# Side-chain replacements in a nanobody directed at a flavodoxin-like domain

The chosen site on this Bacteroidales flavodoxin-like fold domain-containing protein posed a mixed chemical problem. It combined a strand edge, whose backbone offered hydrogen bonds, with an adjacent helix bearing nonpolar side chains, and charged groups bordered both. A binder had to cover the greasy surface while leaving the polar groups suitable partners. All structures and effects on binding reported here came from computation, not measurement.

Target sequence: MVTIVFAHPWHGSFNKAILDAIIDEYDNNNVAYEVLDLHKDNFNPVFTEDELSVYNKGKVLDPLILRYQQVIKKSDKMIFIFPNWWNTMPAILKGFFDKVLLKDFAFNYEGGFNALLDIEQSLIITTSEHPSPNFKNTIENGLIGDMLKPVGIRNSVWLSCEGTSKGTDEMRESFIDLVKQAIR

Starting nanobody: QVQLVESGGGLVQAGGSLRLSCAVSGRTSSTFSVGWFRQAPGKEREFVATIFWINGYTLYADSVKGRFTISRDTAKNMVFLQMNSLKIEDTALYYCAVSLSVRLSSEGYGGDYDYWGQGTQVTVSS

Backbone model:
Amino acid sequence: MVTIVFAHPWHGSFNKAILDAIIDEYDNNNVAYEVLDLHKDNFNPVFTEDELSVYNKGKVLDPLILRYQQVIKKSDKMIFIFPNWWNTMPAILKGFFDKVLLKDFAFNYEGGFNALLDIEQSLIITTSEHPSPNFKNTIENGLIGDMLKPVGIRNSVWLSCEGTSKGTDEMRESFIDLVKQAIR
Amino acid sequence: QVQLVESGGGLVQAGGSLRLSCAVSGRTSSTFSVGWFRQAPGKEREFVATIFWINGYTLYADSVKGRFTISRDTAKNMVFLQMNSLKIEDTALYYCAVSLSVRLSSEGYGGDYDYWGQGTQVTVSS
Repeated sequence: MVTIVFAHPWHGSFNKAILDAIIDEYDNNNVAYEVLDLHKDNFNPVFTEDELSVYNKGKVLDPLILRYQQVIKKSDKMIFIFPNWWNTMPAILKGFFDKVLLKDFAFNYEGGFNALLDIEQSLIITTSEHPSPNFKNTIENGLIGDMLKPVGIRNSVWLSCEGTSKGTDEMRESFIDLVKQAIR
Repeated sequence: QVQLVESGGGLVQAGGSLRLSCAVSGRTSSTFSVGWFRQAPGKEREFVATIFWINGYTLYADSVKGRFTISRDTAKNMVFLQMNSLKIEDTALYYCAVSLSVRLSSEGYGGDYDYWGQGTQVTVSS
């Protein structure tokens, strides 16, 4: 099963067009998937005081987070779709990592740090309004190296469409084709 | 480890043609791109063309658009740069490069390329 984490508030966006293309490809090929649409689900990205009070006990108070964890546990592949905001991910996606990939779900400390997830593949799909050469470090070292790999989300591939504010329909169509080929 | 070997450089008269080749080995997936860059003496390395391996989509620098064609042979793991209507200003050391992250943009970023060949010299005489 594939878990798709979607972090864009606007359903008319190019990010949504990418999501729709993936869904269409998976539906046509009978691939099982779940979409975690963070904005549509009203996911709260900010830790509350109550959540922090039970953090070290491995407790999750928000039922939405429990649902997300259950979906992720069934997955052998993850796809992340988000825009480049300020050379990083949107705040809501950062909150996903903060509040979903918790101790005793994604990692533990039993004889040292241990990954608890076993996800063979991940695909990171980003869009940038402008050319963003420094974003490579954020994705490869930050997200892939320091956030995904340590918890057992492996073999990440990054697809990026840059300069979308001045892009042509041909550029956008070509990128969607790249995405459709990459998920096959 | 990805390894790149360029060939096909040489001396050619202005208006002539050359075909460069890049043999790509050691790759682990099809989600990569192959680019050509060039560096003339005393100048900075500049983008020439790129091809996305998985679907064959191509991008060209404005200075070569209409004269150069990048292509791939997936069976032989080869990328080619067909250079037509060569000009003296095309004289440069031409490099093949691979990016393991697939970044589609209106121009190639040299910093995005993870592996580089040794280069093959192209010299255009009048």

Residues were numbered sequentially along each chain, without an antibody numbering scheme. In the starting model, the nanobody's CDR3 paired with the target strand through V102 and L104, while its CDR2 rested on the helix between target S174 and A182. Every replacement was made in the nanobody, and each variant was compared with the baseline, the best design up to that point.

(1) T31V in CDR1 with I54V in CDR2 scored far below the baseline. T31 had rested on target V157 and A182, and I54 on target Q181 and A182. The replacements removed a hydroxyl and a methyl group, respectively. Modest as these changes were, the variant had no reliable pose, and the earlier contacts did not explain why.

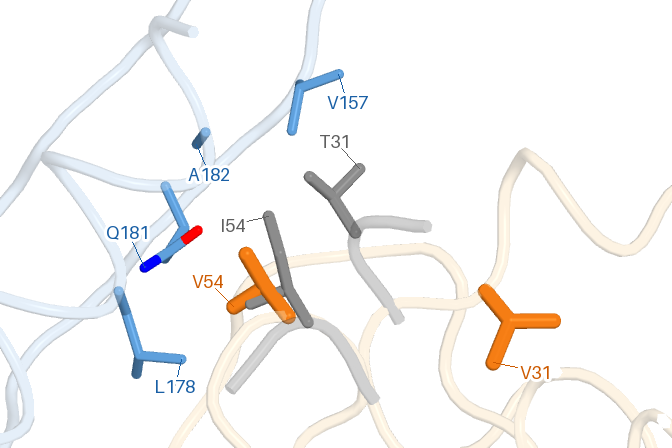
T31V and I54V overlaid on the earlier pose, with old side chains gray, new ones orange and target V157, L178, Q181 and A182 blue. Each close-up shows one of several predicted models, with close polar atoms joined by dashes; some don't hold up in repeat predictions, and the text doesn't count them.

(2) Y57S in CDR2 and E107G in CDR3 together scored above the baseline, and both were kept. The tyrosine had lain against target S174, whereas the serine only grazed L178. E107 had brushed target P131, and glycine made no lasting contact. CDR3 appeared to resettle: V102 reached target L178, and S106 formed hydrogen bonds to the backbone of E162 and G163. A few contacts were lost, including the hydrogen bond from S101 to target E140. Less bulk or less negative charge may have helped, but the two effects were not separated.

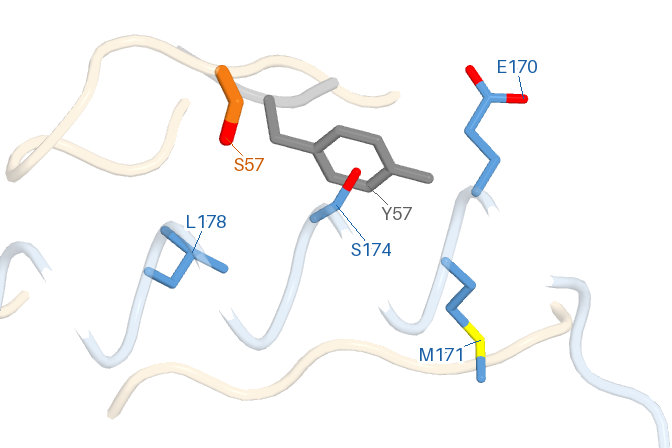
Y57S beside target E170, M171, S174 and L178.

(3) Applied to the new baseline, T31V and I54V again scored far below it. T31 had been touching target V157, and I54 still met Q181 and A182. The valines could not be placed with confidence, so the changes at 57 and 107 had not made this pair acceptable.

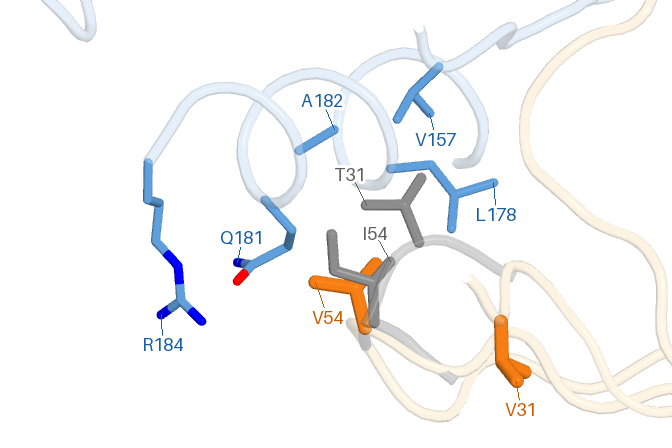
T31V and I54V overlaid on the earlier pose near target V157, Q181, A182 and R184.

(4) The CDR3 combination R103G, G110Y and D114A fell far below the baseline. R103 had lain on target W158, formed a salt bridge with E162 and hydrogen-bonded to the backbone of S132. D114 had paired with target K136, although close to the like charge of E140, while G110 had no persistent contact. Removing both salt bridges plausibly contributed to the lack of a dependable pose, but the added tyrosine could also have interfered.

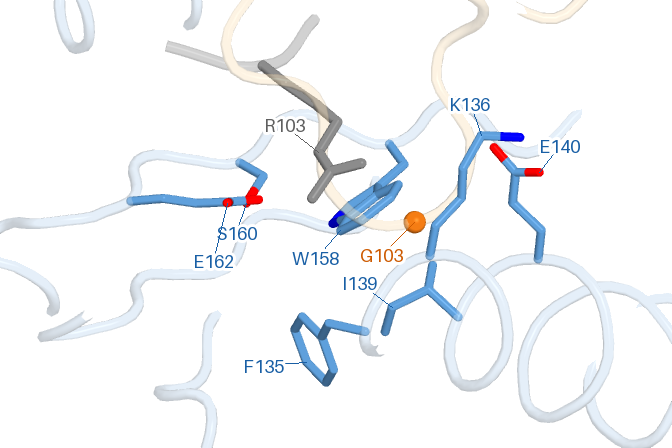
R103G overlaid on the earlier pose among target K136, E140, W158 and E162.

(5) With T31V, I54V and the CDR3 replacement S105R, the variant scored far below the baseline. S105 had sat against target E162, a natural partner for arginine. No credible complex emerged, however, so arginine did not rescue the two valines in this background.

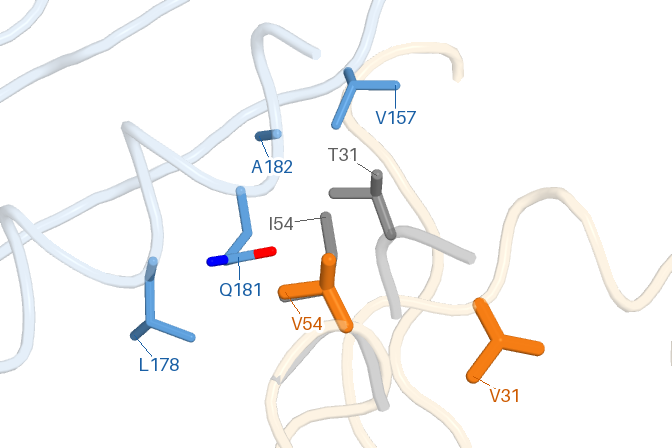
T31V and I54V overlaid on the earlier pose beside target V157, L178, Q181 and A182.

(6) N55G in CDR2 combined with V102I in CDR3 also landed far below the baseline. N55 had hydrogen-bonded to target D177. V102 had made backbone hydrogen bonds with target W158 and S160 while its side chain met L159 and L178. Glycine removed a polar partner and isoleucine may have crowded the strand pairing, but the pose was too uncertain to tell which mattered.

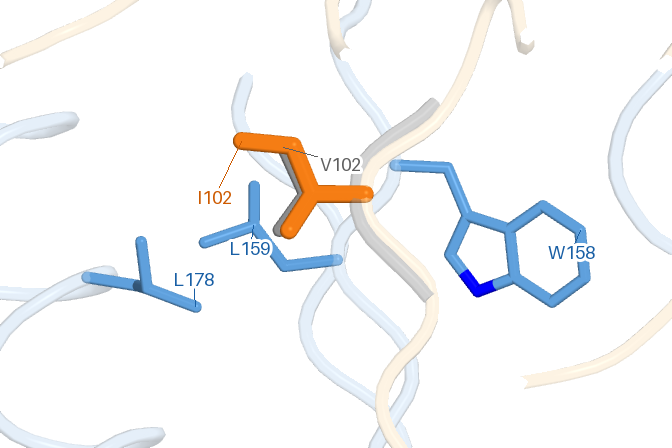
V102I with target W158, L159 and L178.

(7) The set I54R, S57Y and S101G scored far below the baseline. It put a long, charged residue where I54 had met target Q181 and A182, restored the ring at 57, and removed the CDR3 side chain that had leaned on target W158. Any of these might have disturbed the fit, and no trustworthy pose was available to distinguish them.

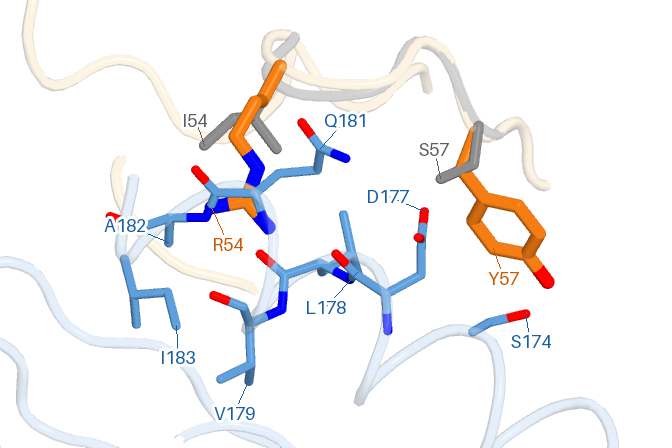
I54R and S57Y overlaid on the earlier pose along target S174, D177, L178, Q181 and A182.

(8) T31V and S33T in CDR1, together with S105R, scored above the baseline and were carried forward. Where T31 had touched only target V157, valine also reached L159 and A182, a nonpolar patch suited to its methyl groups. R105 kept the contact with target E162 and added a salt bridge, while S106 lost its hydrogen bond to G163. Position 33 had no steady target contact before or after. The new packing and charge pair offered a likely explanation, although neither was tested alone.

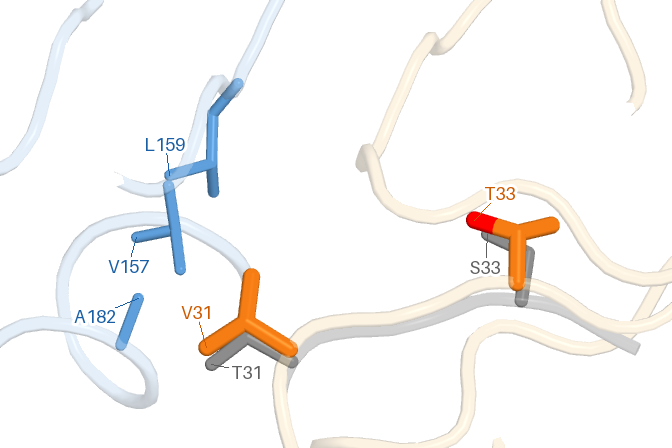
T31V and S33T with target V157, L159 and A182.

(9) I54A with S57Y scored below the baseline. Alanine still touched target Q181, as isoleucine had, and the tyrosine lay against E170 and S174. New hydrogen bonds linked N55 to target S174 and the backbone of D112 to target K136. The contacts therefore did not account for the decline, and a busier interface was not necessarily a better one.

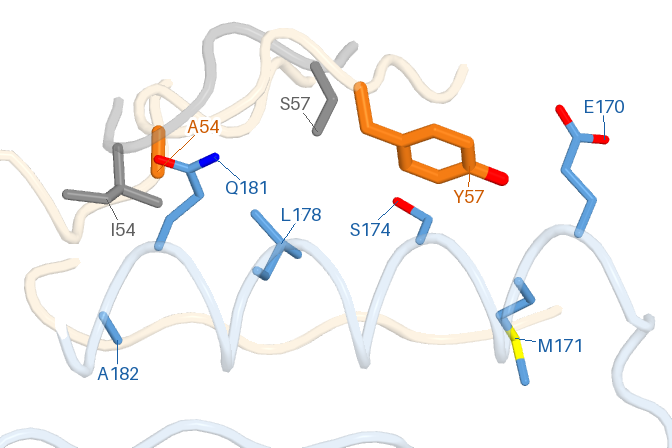
I54A and S57Y with target E170, S174, L178, Q181 and A182.

(10) The CDR2 pair I54V and T58A scored above the baseline, and both were retained. V54 met target Q181 and A182, where isoleucine had by then reached only Q181, and N55 gained contact with Q181. Position 58 had no stable contact in either form. The shorter side chain may have let the loop sit closer to the helix. This design differed from variant 5 only by S33T and T58A, which suggested that residues away from the target influenced whether the two valines were tolerated.

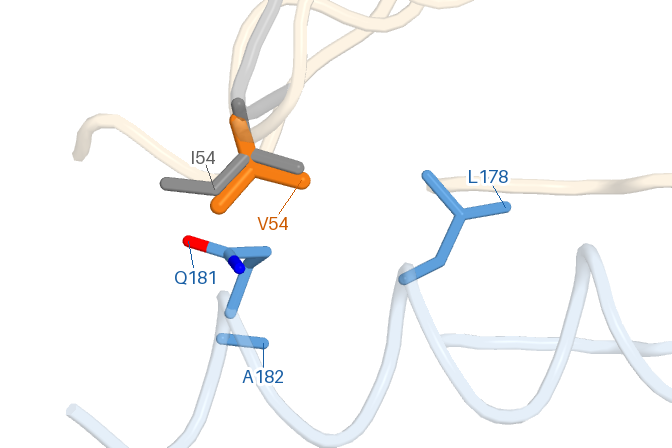
I54V with target L178, Q181 and A182.

(11) Reverting two positions through V54I and S57Y put the variant far below the baseline. V54 had fitted against target Q181 and A182, and S57 had only skimmed L178. With both enlarged, no convincing pose was found. Crowding along the helix was possible, but the starting design had accommodated both residues, so any penalty probably depended on their surroundings.

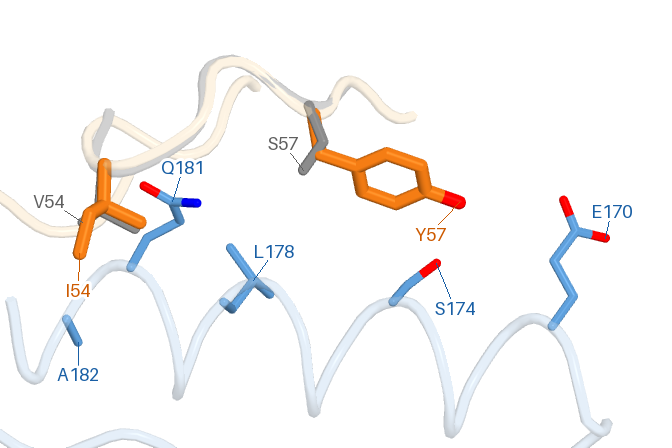
V54I and S57Y overlaid on the earlier pose near target S174, L178, Q181 and A182.

(12) S57T, V102I and L104I jointly scored far below the baseline. The backbone hydrogen bonds from 102 and 104 to the target strand survived, but the packing shifted. I102 lost target L159, and I104 kept M171 and F175 while exchanging S174 for L178. T57 gave up the faint contact with L178. The result suggested that side-chain shape mattered even when nonpolar character and strand pairing were preserved.

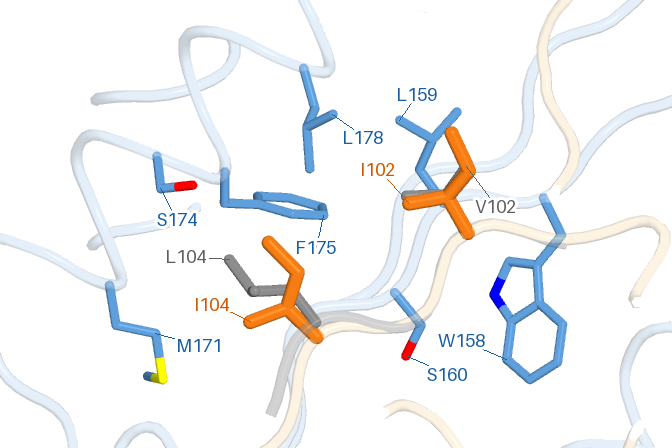
V102I and L104I with target W158, L159, S160, M171, F175 and L178.

(13) R103K with L104G scored far below the baseline and gave no dependable pose. Lysine kept the charge that had paired with target E162, but lacked arginine's flat guanidinium group. Glycine removed the side chain that had covered target M171, S174 and F175 and made the paired backbone more flexible. That seemed the more drastic change, although it was not isolated.

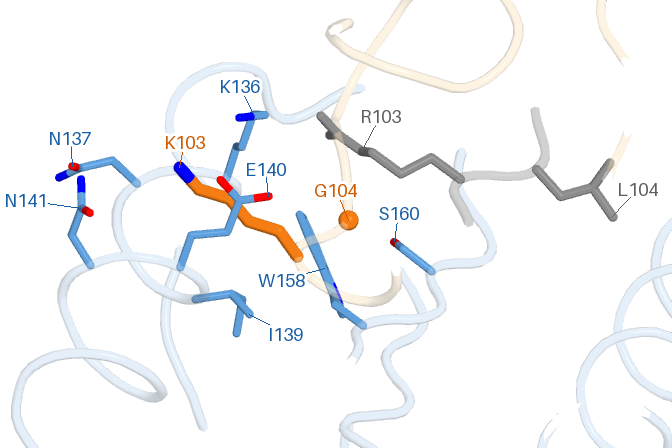
R103K and L104G overlaid on the earlier pose, with target K136, E140, W158 and S160.

(14) Two replacements in CDR3, V102T and R105K, left the variant far below the baseline. Threonine, similar to valine in shape but polar, lost contact with target L159 and L178 and the backbone bond to S160, keeping only the bond to W158. K105 still touched target E162 but formed no salt bridge. Both nonpolar packing and charge pairing had thus diminished, and either could have contributed.

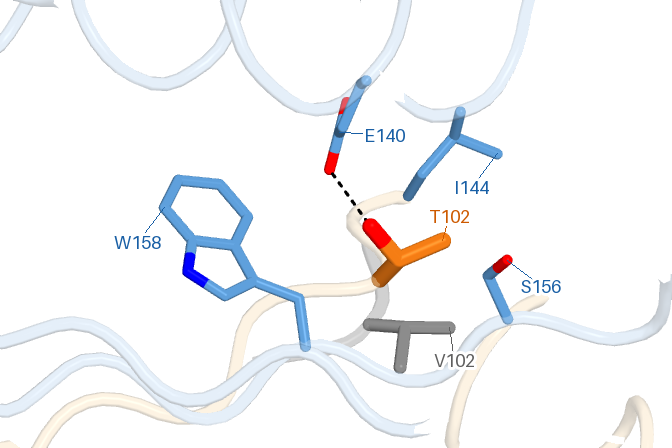
V102T with the old binder overlaid on the new pose, near target E140, I144, S156 and W158.

(15) V54F and S57Y scored far below the baseline. Aromatic rings replaced the small side chains that had met target Q181 and A182 and grazed L178. The complex could not be modelled with confidence, consistent with limited room between CDR2 and the helix but not proof of it.

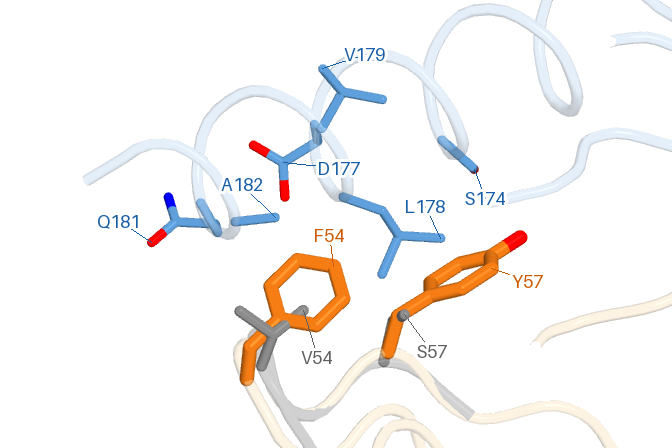
V54F and S57Y overlaid on the earlier pose along target S174, L178, Q181 and A182.

(16) The variant carrying R103Q and L104F scored far below the baseline. Neutral glutamine lost the salt bridge to target E162 and only brushed K136, W158 and S160. F104 kept the leucine's contacts and added target C161 and L178, while V102 lost L178. The ring may have displaced its neighbour, and its wider coverage did not prevent the decline.

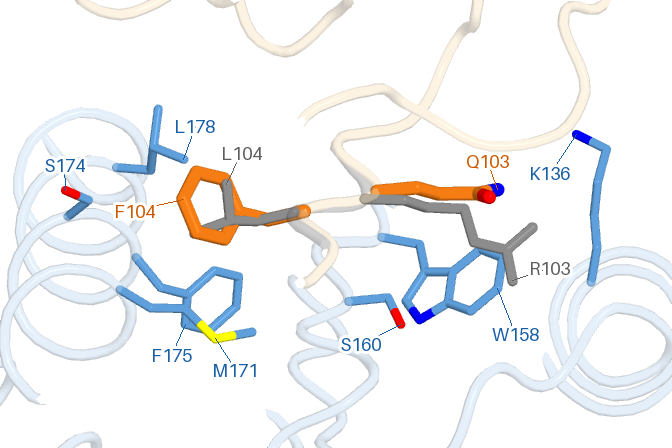
R103Q and L104F with target K136, W158, S160, M171, F175 and L178.

Variant 10 was the best design overall. It carried T31V, S33T, I54V, Y57S, T58A, S105R and E107G, scored far above the starting nanobody and had a confidently predicted interface.

Final nanobody: QVQLVESGGGLVQAGGSLRLSCAVSGRTSSVFTVGWFRQAPGKEREFVATIFWVNGSALYADSVKGRFTISRDTAKNMVFLQMNSLKIEDTALYYCAVSLSVRLRSGGYGGDYDYWGQGTQVTVSS

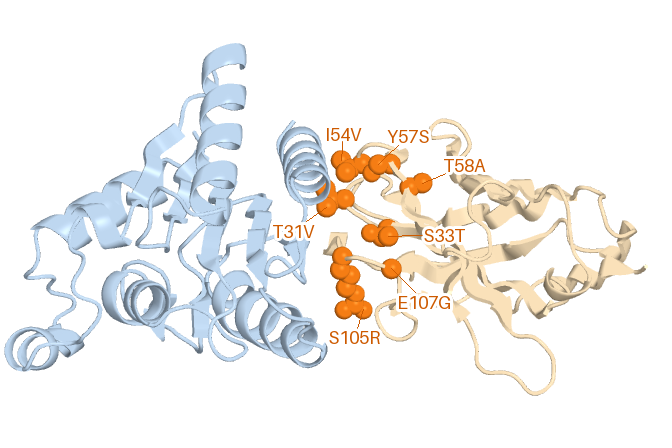
The final complex, with the target pale blue, the nanobody pale orange and side chains that differ from the start shown as orange spheres.

The predictions favored a CDR3 paired with the target backbone at W158, S160 and E162, with V102 covering L159 and L178 and L104 covering M171, S174 and F175. Around this core they favored R103 and R105 as partners for target E162, S101 against W158, and D114 opposite K136. Along the helix and the adjoining strand, the preferred design placed valines at binder positions 31 and 54 near target A182, F52 on L178, a hydrogen-bonding N55 at D177 and a small residue at 57.

The predictions disfavored variants that altered the shape or polarity of 102 or 104, replaced either arginine, restored tyrosine at 57, or put a large residue at 54. Because every variant combined replacements, these preferences applied to combinations, and even the favored valines appeared to depend on supporting residues outside the interface.